# Mutating a minibinder against adenylate kinase

The target was adenylate kinase: MNIVFLGPPSVGKGTYTSRIKEKYRILHISTGDIFRENIKNNTNLGQEAKKYMDQGKLVPDEVTINMVKDRLSKDDVKKGYILDGFPRTTPQAEALSEFSKIDVVINFTADESVIIQRVGGRIICKKCSAIFNINNIPPKVENVCDKCGGELYQRDDDKPEAVKKRLKIYEEQTAPLIKYYKEKGLLKTIDANTEDIDSIVQKVIKILDPIQEKSAL

The starting minibinder was: NQEEAEKLYKEFELKAYMFYYGLLDEIDEMAEGGDHEDQQEYREFREELLGDFEKQKKVFLEKLKALQ

Predicted complex (target, then binder):
């Protein structure tokens, strides 16, 4: 069972993925990890990506597509996977359809104010990089890192102005991708505004169980 | 001219923001669920991506000025 997760930053995809991959015994495959591992391990594709980045040039879609294609060619994905962070564009979705059969695309949605609150709660230690969230995993003492006693700060990218800009771009670029998958009959949309994680996970399971039962037959 | 500059800036926003912030947001979600050592590795990669993104912005802004 091959699944794509779509959603804005901090909608909670990571939390839902953790629960769903354990239940169905499938892999979580993220574009972030694919890039990090290829660069860290100095693969041919990682070297190609670094070459563009070092020259101040955009990494071509072709490089990203080839990294995902290579990752999905491995034996460990044969039992199924959740793909996160790819595709992000209609051309990438078309490329994905040439080397993988996607069974369902789950689109998580949330209001701008909810996303701003979730991202804006993230605070980070300047010294040891420990991550806290005011709403979920707060520090024991305000502005003091539990691990090393260092000062905590909010990154500029997590401030409302930066988050709003990213959300606007995300929504503008994702609209054609949502239309593409809806027209293929693959799209399911889940409202993720609630903090009740179990409720959202159960909505995902209700979508996936019929698909899993058909694949078993 | 001003119209051409706006079109080029919008194209830059589309491609660069989607690429870099897509990766950065995924890294942040993975780092929040990881061990302290994993958080440091994710942060180092995050800083590398941000540095490359800022380099891209500078190169693009120089091209934009050349059109004016």
């Amino acid at each position: 069972m091959n699944i794509v997760f779509l959603g804005p930053p901090s909608v909670g995809k990571g939390t839902y993925t953790s629960r769903i991959k354990e239940k169905y015994r499938i892999l979580h495959i993220s574009t972030g990890d694919i890039f990090r591992e290829n660069i860290k391990n100095n693969t041919n594709l990682g070297q190609e990506a670094k070459k563009y980045m070092d020259q101040g040039k955009l990494v071509p879609d072709e490089v990203t597509i080839n990294m995902v294609k290579d990752r999905l060619s491995k034996d460990d994905v044969k039992k199924g996977y959740i793909l996160d962070g790819f595709p992000r564009t209609t051309p990438q979705a078309e490329a994905l359809s040439e080397f993988s059969k996607i069974d369902v695309v789950i689109n998580f949605t949330a209001d701008e104010s909810v996303i701003i609150q979730r991202v804006g709660g993230r605070i980070i230690c300047k010294k040891c990089s420990a991550i806290f969230n005011i709403n979920n995993i707060p520090p024991k003492v305000e502005n003091v890192c539990d691990k090393c006693g260092g000062e905590l700060y909010q990154r500029d990218d997590d401030k409302p102005e930066a988050v709003k800009k990213r959300l606007k771009i995300y929504e503008e670029q994702t609209a054609p991708l949502i239309k593409y998958y809806k027209e293929k009959g693959l799209l399911k949309t889940i409202d993720a505004n609630t903090e009740d994680i179990d409720s959202i996970v159960q909505k995902v399971i209700k979508i996936l169980d019929p698909i899993q039962e058909k694949s078993a037959l | 001219n001003q119209e051409e500059a706006e079109k080029l800036y919008k194209e830059f926003e589309l491609k660069a923001y989607m690429f870099y912030y897509g990766l950065l947001d995924e890294i942040d979600e993975m780092a929040e669920g990881g061990d302290h050592e994993d958080q440091q590795e994710y942060r180092e990669f995050r800083e590398e991506l941000l540095g490359d993104f800022e380099k891209q912005k500078k190169v693009f802004l120089e091209k934009l000025k050349a059109l004016q």

All structures here were computed rather than measured, so every effect on binding is a prediction.

## Along the binder's first helix

The Leu23Phe mutant was compared with the reference, the best design so far and initially the starting one, and its predicted binding was judged equivalent. Leu23 rested against the target's Thr31 and Phe35, and the larger ring also reached Gly32 and Arg88. Touching more of the target brought no evident benefit, and leucine stayed.

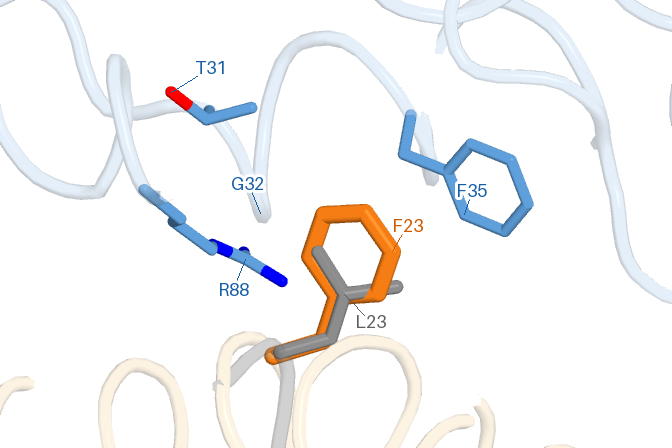
Leu23Phe beside target Thr31, Gly32, Phe35 and Arg88, with the old side chain gray, the new one orange and target residues blue. Each close-up shows one of several predicted models, with close polar atoms joined by dashes; the text goes by what most predictions agree on, which may be fewer bonds.

With Val59Ala, in the second helix, predicted binding stayed put. Both side chains only grazed the target's Gly56, so shortening valine presumably removed little. The mutation was not kept.

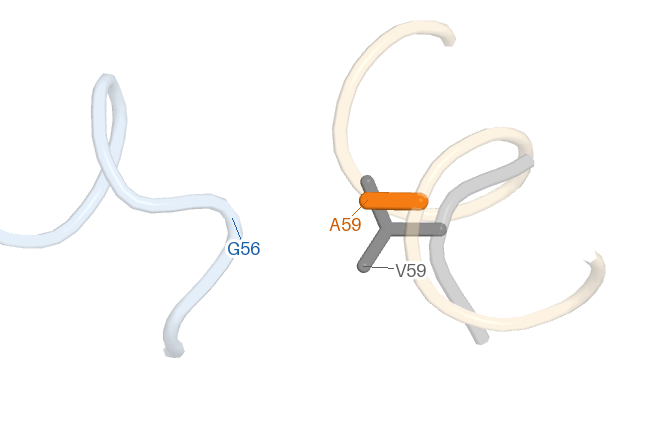
Val59Ala beside target Gly56.

Tyr17Leu was predicted to make no difference to binding. Back on the first helix, tyrosine had hydrogen-bonded to the target's Lys165 and lain against Lys165, Arg166 and Ile169. Leucine kept only the packing with Lys165 and Ile169, suggesting that the hydrogen bond was dispensable. The reference was unchanged.

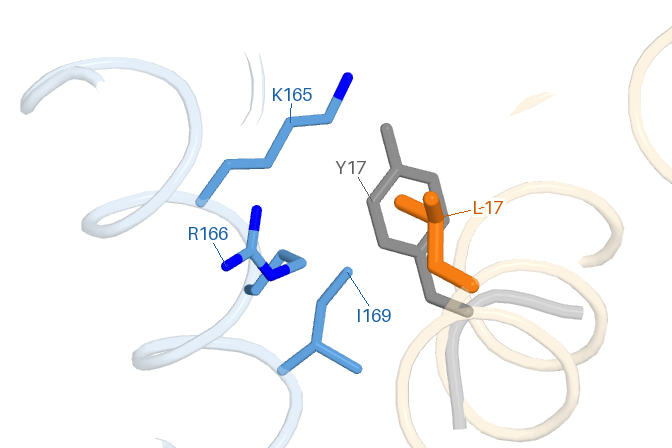
Tyr17Leu beside target Lys165, Arg166 and Ile169.

The Tyr17Gln/Ala31Glu/Gln39Glu mutant was also predicted to match the reference. Gln17 touched only the target's Ile169, Glu31 leaned on its Ile131 as alanine had, and Glu39, previously a marginal contact on the second helix, formed a salt bridge with its Lys147. Gains and losses may have cancelled, or all been small. None of these mutations was retained.

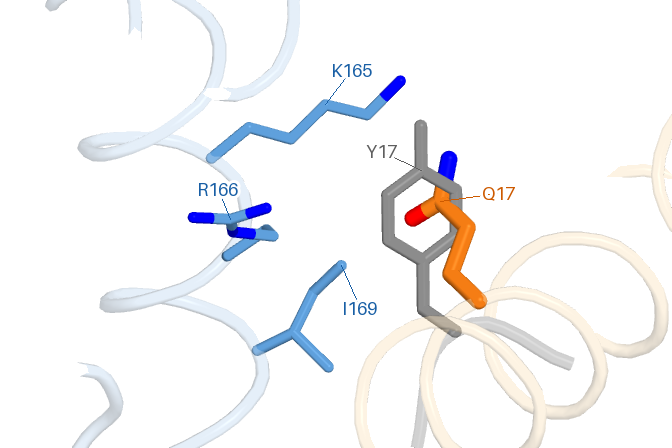
Tyr17Gln beside target Lys165, Arg166 and Ile169.

## Around target Leu58, Met53 and Arg88

With Phe12Trp, predicted binding went up. Phenylalanine, early in the first helix, had made no steady contact, whereas tryptophan packed against the target's Leu58. The larger ring probably bridged a gap and covered hydrophobic surface. This mutant became the reference.

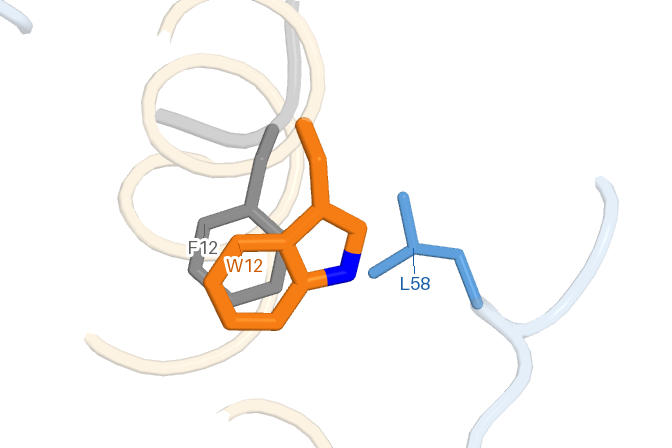
Phe12Trp beside target Leu58.

Tyr20Leu was predicted to impair binding and was dropped. Tyrosine had rested on the target's Met53, but leucine found no lasting partner, and the binder's Leu14 also lost contact with target Ile169. Methionine packs well against aromatic rings, and tyrosine's reach may have mattered here.

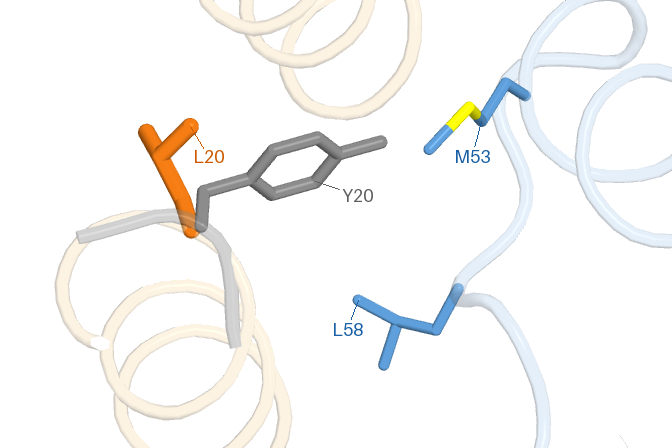
Tyr20Leu beside target Met53 and Leu58.

The Gly22Gln mutant was predicted to bind worse than the reference. Glycine had hydrogen-bonded to the target's Arg88 through its backbone, while glutamine both hydrogen-bonded to that arginine and packed against it. These contacts do not explain the decline, though a side chain may have crowded the spot. Glycine stayed.

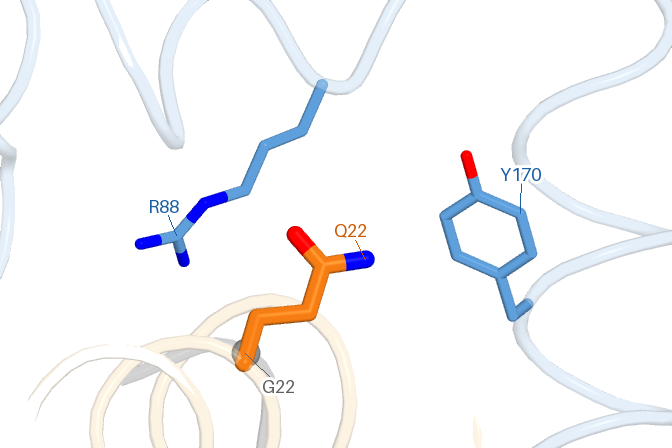
Gly22Gln beside target Arg88 and Tyr170.

## Around target Phe35, Asp157 and Asp84

With Phe19Tyr/Met30Gln/Phe45Asp, predicted binding went down. Tyr19 held on to the target's Phe35 but lost its Val59, and Gln30 gave up methionine's packing along target residues Ser30, Gly32 and Asp33. On the second helix, Asp45 formed a salt bridge with target Arg36 but lost Phe35 and Ile39. Making a hydrophobic face more polar was a plausible cause, though no single mutation could be blamed. All were discarded.

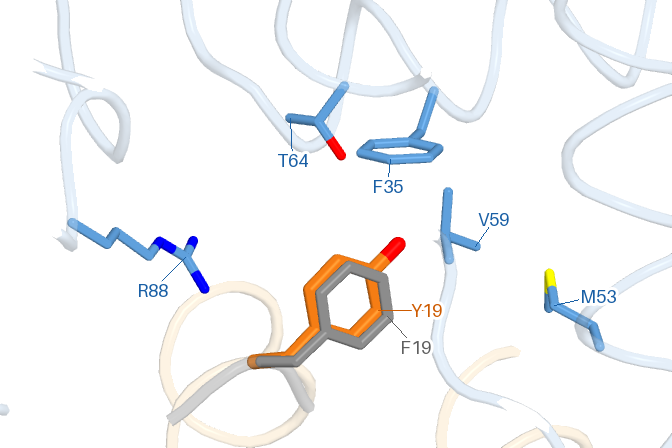
Phe19Tyr beside target Phe35, Met53, Val59, Thr64 and Arg88.

Tyr20Phe/Tyr21Asp/Glu32Arg was predicted to impair binding severely and was rejected. Phe20 lost the target's Met53, as leucine had, so a ring alone seemed insufficient. Asp21 gave up tyrosine's contacts with target Asp157 and paired with Arg166, which lost its salt bridge to the binder's Asp25. Reversing the charge at binder position 32 removed a salt bridge with target Arg122. Any of these could have contributed.

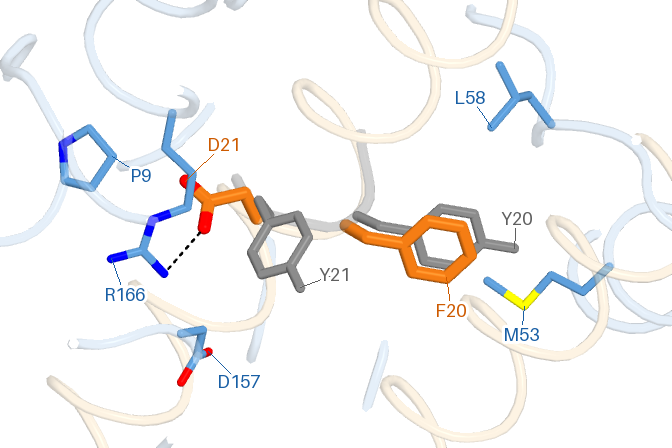
Tyr21Asp and Tyr20Phe beside target Pro9, Met53, Leu58, Asp157 and Arg166.

The Tyr21Phe mutant was judged equivalent to the reference in predicted binding. Removing the hydroxyl ended the hydrogen bond and packing with the target's Asp157, but the ring still lay against Arg166. That stacking may have been the more useful part of tyrosine's role. The reference kept Tyr21.

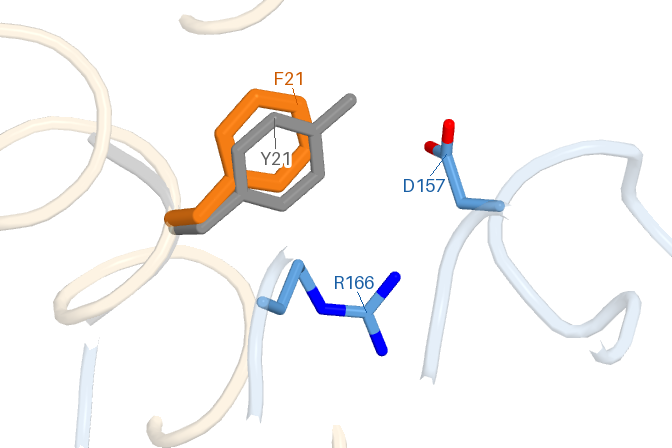
Tyr21Phe beside target Asp157 and Arg166.

With Glu26Thr, predicted binding rose. This first-helix glutamate had formed a salt bridge with the target's Arg88 and hydrogen bonds to the backbone of Thr31, Gly32 and Gly85, but sat near the negative Asp84. Threonine kept the Gly32 bond and packed against Ser30 and Asp84. Avoiding repulsion, and the cost of stripping water from a charge, plausibly outweighed the lost bonds. This mutant became the reference.

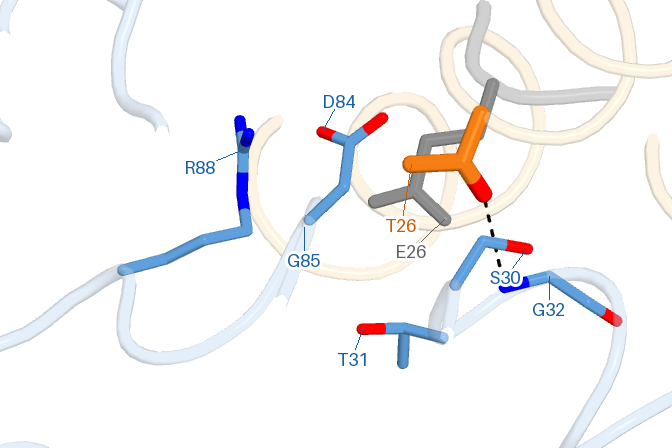
Glu26Thr beside target Ser30, Thr31, Gly32, Asp84, Gly85 and Arg88.

## Both helices and the target's Lys50–Val59 stretch

Met18Ala/Asp52Arg/Gln56Ser was predicted to improve binding, and the whole set entered the reference. Ala18 surrendered most of methionine's contact with the target's Arg88, Ile169 and Gln173. On the second helix, Arg52 kept the contact with target Met53 and gained a salt bridge to Asp54, despite lying near the positive Lys50. Ser56 exchanged contacts with target Gly56 and Lys57 for a hydrogen bond to the Met53 backbone, while the binder's Trp12 now packed on Gly56 and bonded to its backbone. The shorter serine may have made room for tryptophan, but no mutation was tested alone.

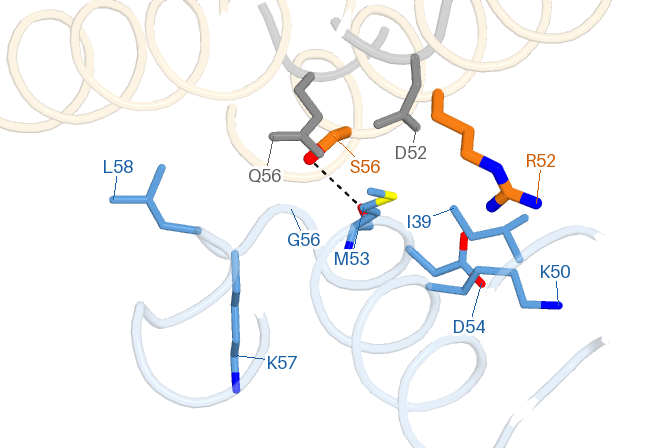
Gln56Ser and Asp52Arg beside target Ile39, Lys50, Met53, Asp54, Gly56, Lys57 and Leu58.

The Phe19Glu/Met30Ser/Glu41Asp mutant was predicted to bind worse than the reference and was set aside. Glu19 lost the target's Phe35 and Met53, bringing a charge against Leu58 and Val59 while bonding to the Val59 backbone. Ser30 traded packing for a hydrogen bond to target Asp33, and Asp41 added a salt bridge with Lys40 to the existing one with Arg36. The binder's Trp12 also lost its contacts. The new polar bonds apparently could not replace the lost packing.

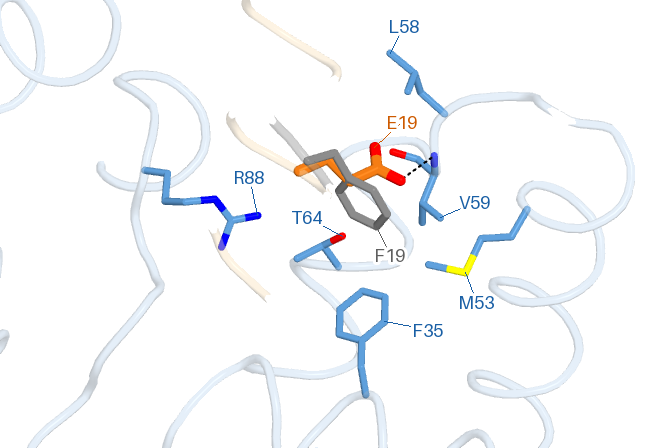
Phe19Glu beside target Phe35, Met53, Leu58, Val59, Thr64 and Arg88.

With Trp12Tyr/Tyr17Glu/Arg52Tyr, predicted binding held steady. Tyr12 still reached the target's Leu58, though not Gly56. Glu17 lost target Arg166 but formed a salt bridge with Lys165. Tyr52 replaced arginine's mix of attraction and repulsion with hydrogen bonds to target Lys50 and Asp54, and still touched Met53. These positions seemed to allow alternative chemistry, at least in combination. The reference stood.

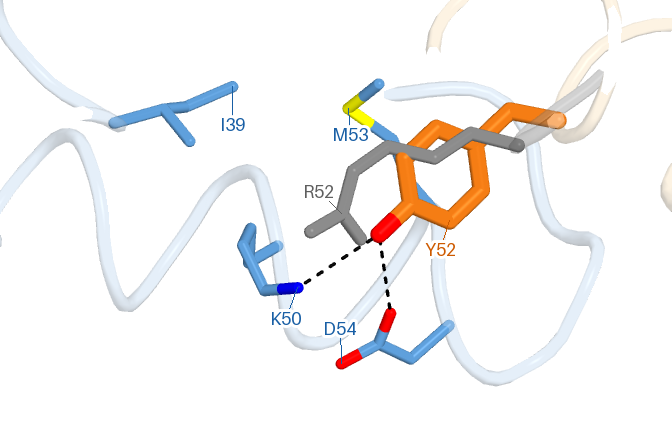
Arg52Tyr beside target Ile39, Lys50, Met53 and Asp54.

## From the binder's N-terminus to its core contacts

Ala5Ile made no difference to predicted binding and was not adopted. Near the start of the first helix, neither residue made steady contact with the target, so the added bulk presumably had nothing to cover.

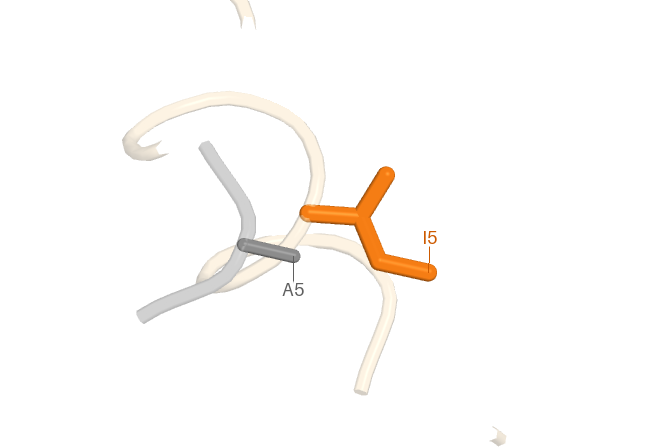
Ala5Ile, with no target residue close enough to be drawn.

The Tyr21Lys/Asp25Tyr/Phe45Tyr mutant was predicted to bind far worse than the reference and was rejected. Lys21 formed a salt bridge with the target's Asp157 but left Arg166, and Tyr25 kept target Pro9 but lost aspartate's salt bridge to that same arginine. Tyr45 bonded to the backbone of target Gly32 and Arg36 while losing Phe35 and Ile39. The binder's Trp12 again lost its contacts. Abandoning Arg166 and loosening the hydrophobic packing were both plausible causes.

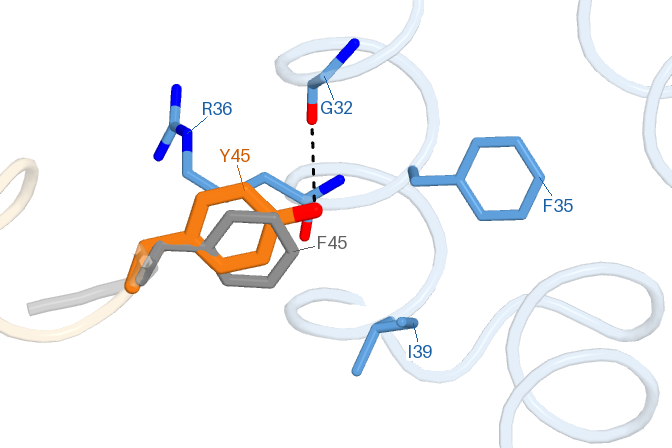
Phe45Tyr beside target Gly32, Phe35, Arg36 and Ile39.

## The whole interface

The best design carried Phe12Trp/Met18Ala/Glu26Thr/Asp52Arg/Gln56Ser. It was predicted to bind far better than the starting binder, with a confidently modelled interface.

Its sequence was: NQEEAEKLYKEWELKAYAFYYGLLDTIDEMAEGGDHEDQQEYREFREELLGRFEKSKKVFLEKLKALQ

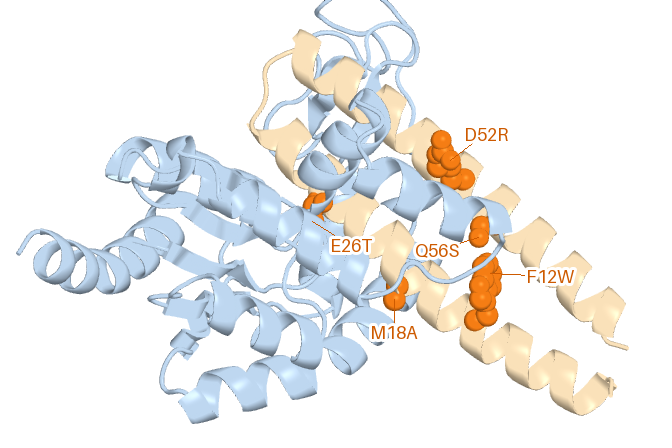
The final complex, with the target pale blue, the binder pale orange and side chains that differ from the start as orange spheres.

The predictions favored hydrophobic coverage of the target's Phe35, Ile39, Met53, Leu58 and Val59. On the binder, that meant a ring long enough to reach Leu58 at position 12, tyrosine at 20 and phenylalanine at 19 and 45. Polar replacements at 19, 45 and Met30 appeared only in mutants predicted to bind worse, always alongside other mutations.

Near the target's Asp84, the predictions preferred a small, neutral threonine at binder position 26, and beside its Arg88, glycine at 22. Around target Arg166 and Arg122, they supported keeping a ring at binder position 21 and acids at 25 and 32, although the evidence for each came from combined mutations. Ala18, Arg52 and Ser56 were favored as a group, while positions 5, 17, 23 and 59 tolerated the replacements tried.

Above all, the predictions argued against placing an acid at position 26, next to the target's Asp84, and against trading hydrophobic packing for extra hydrogen bonds or salt bridges.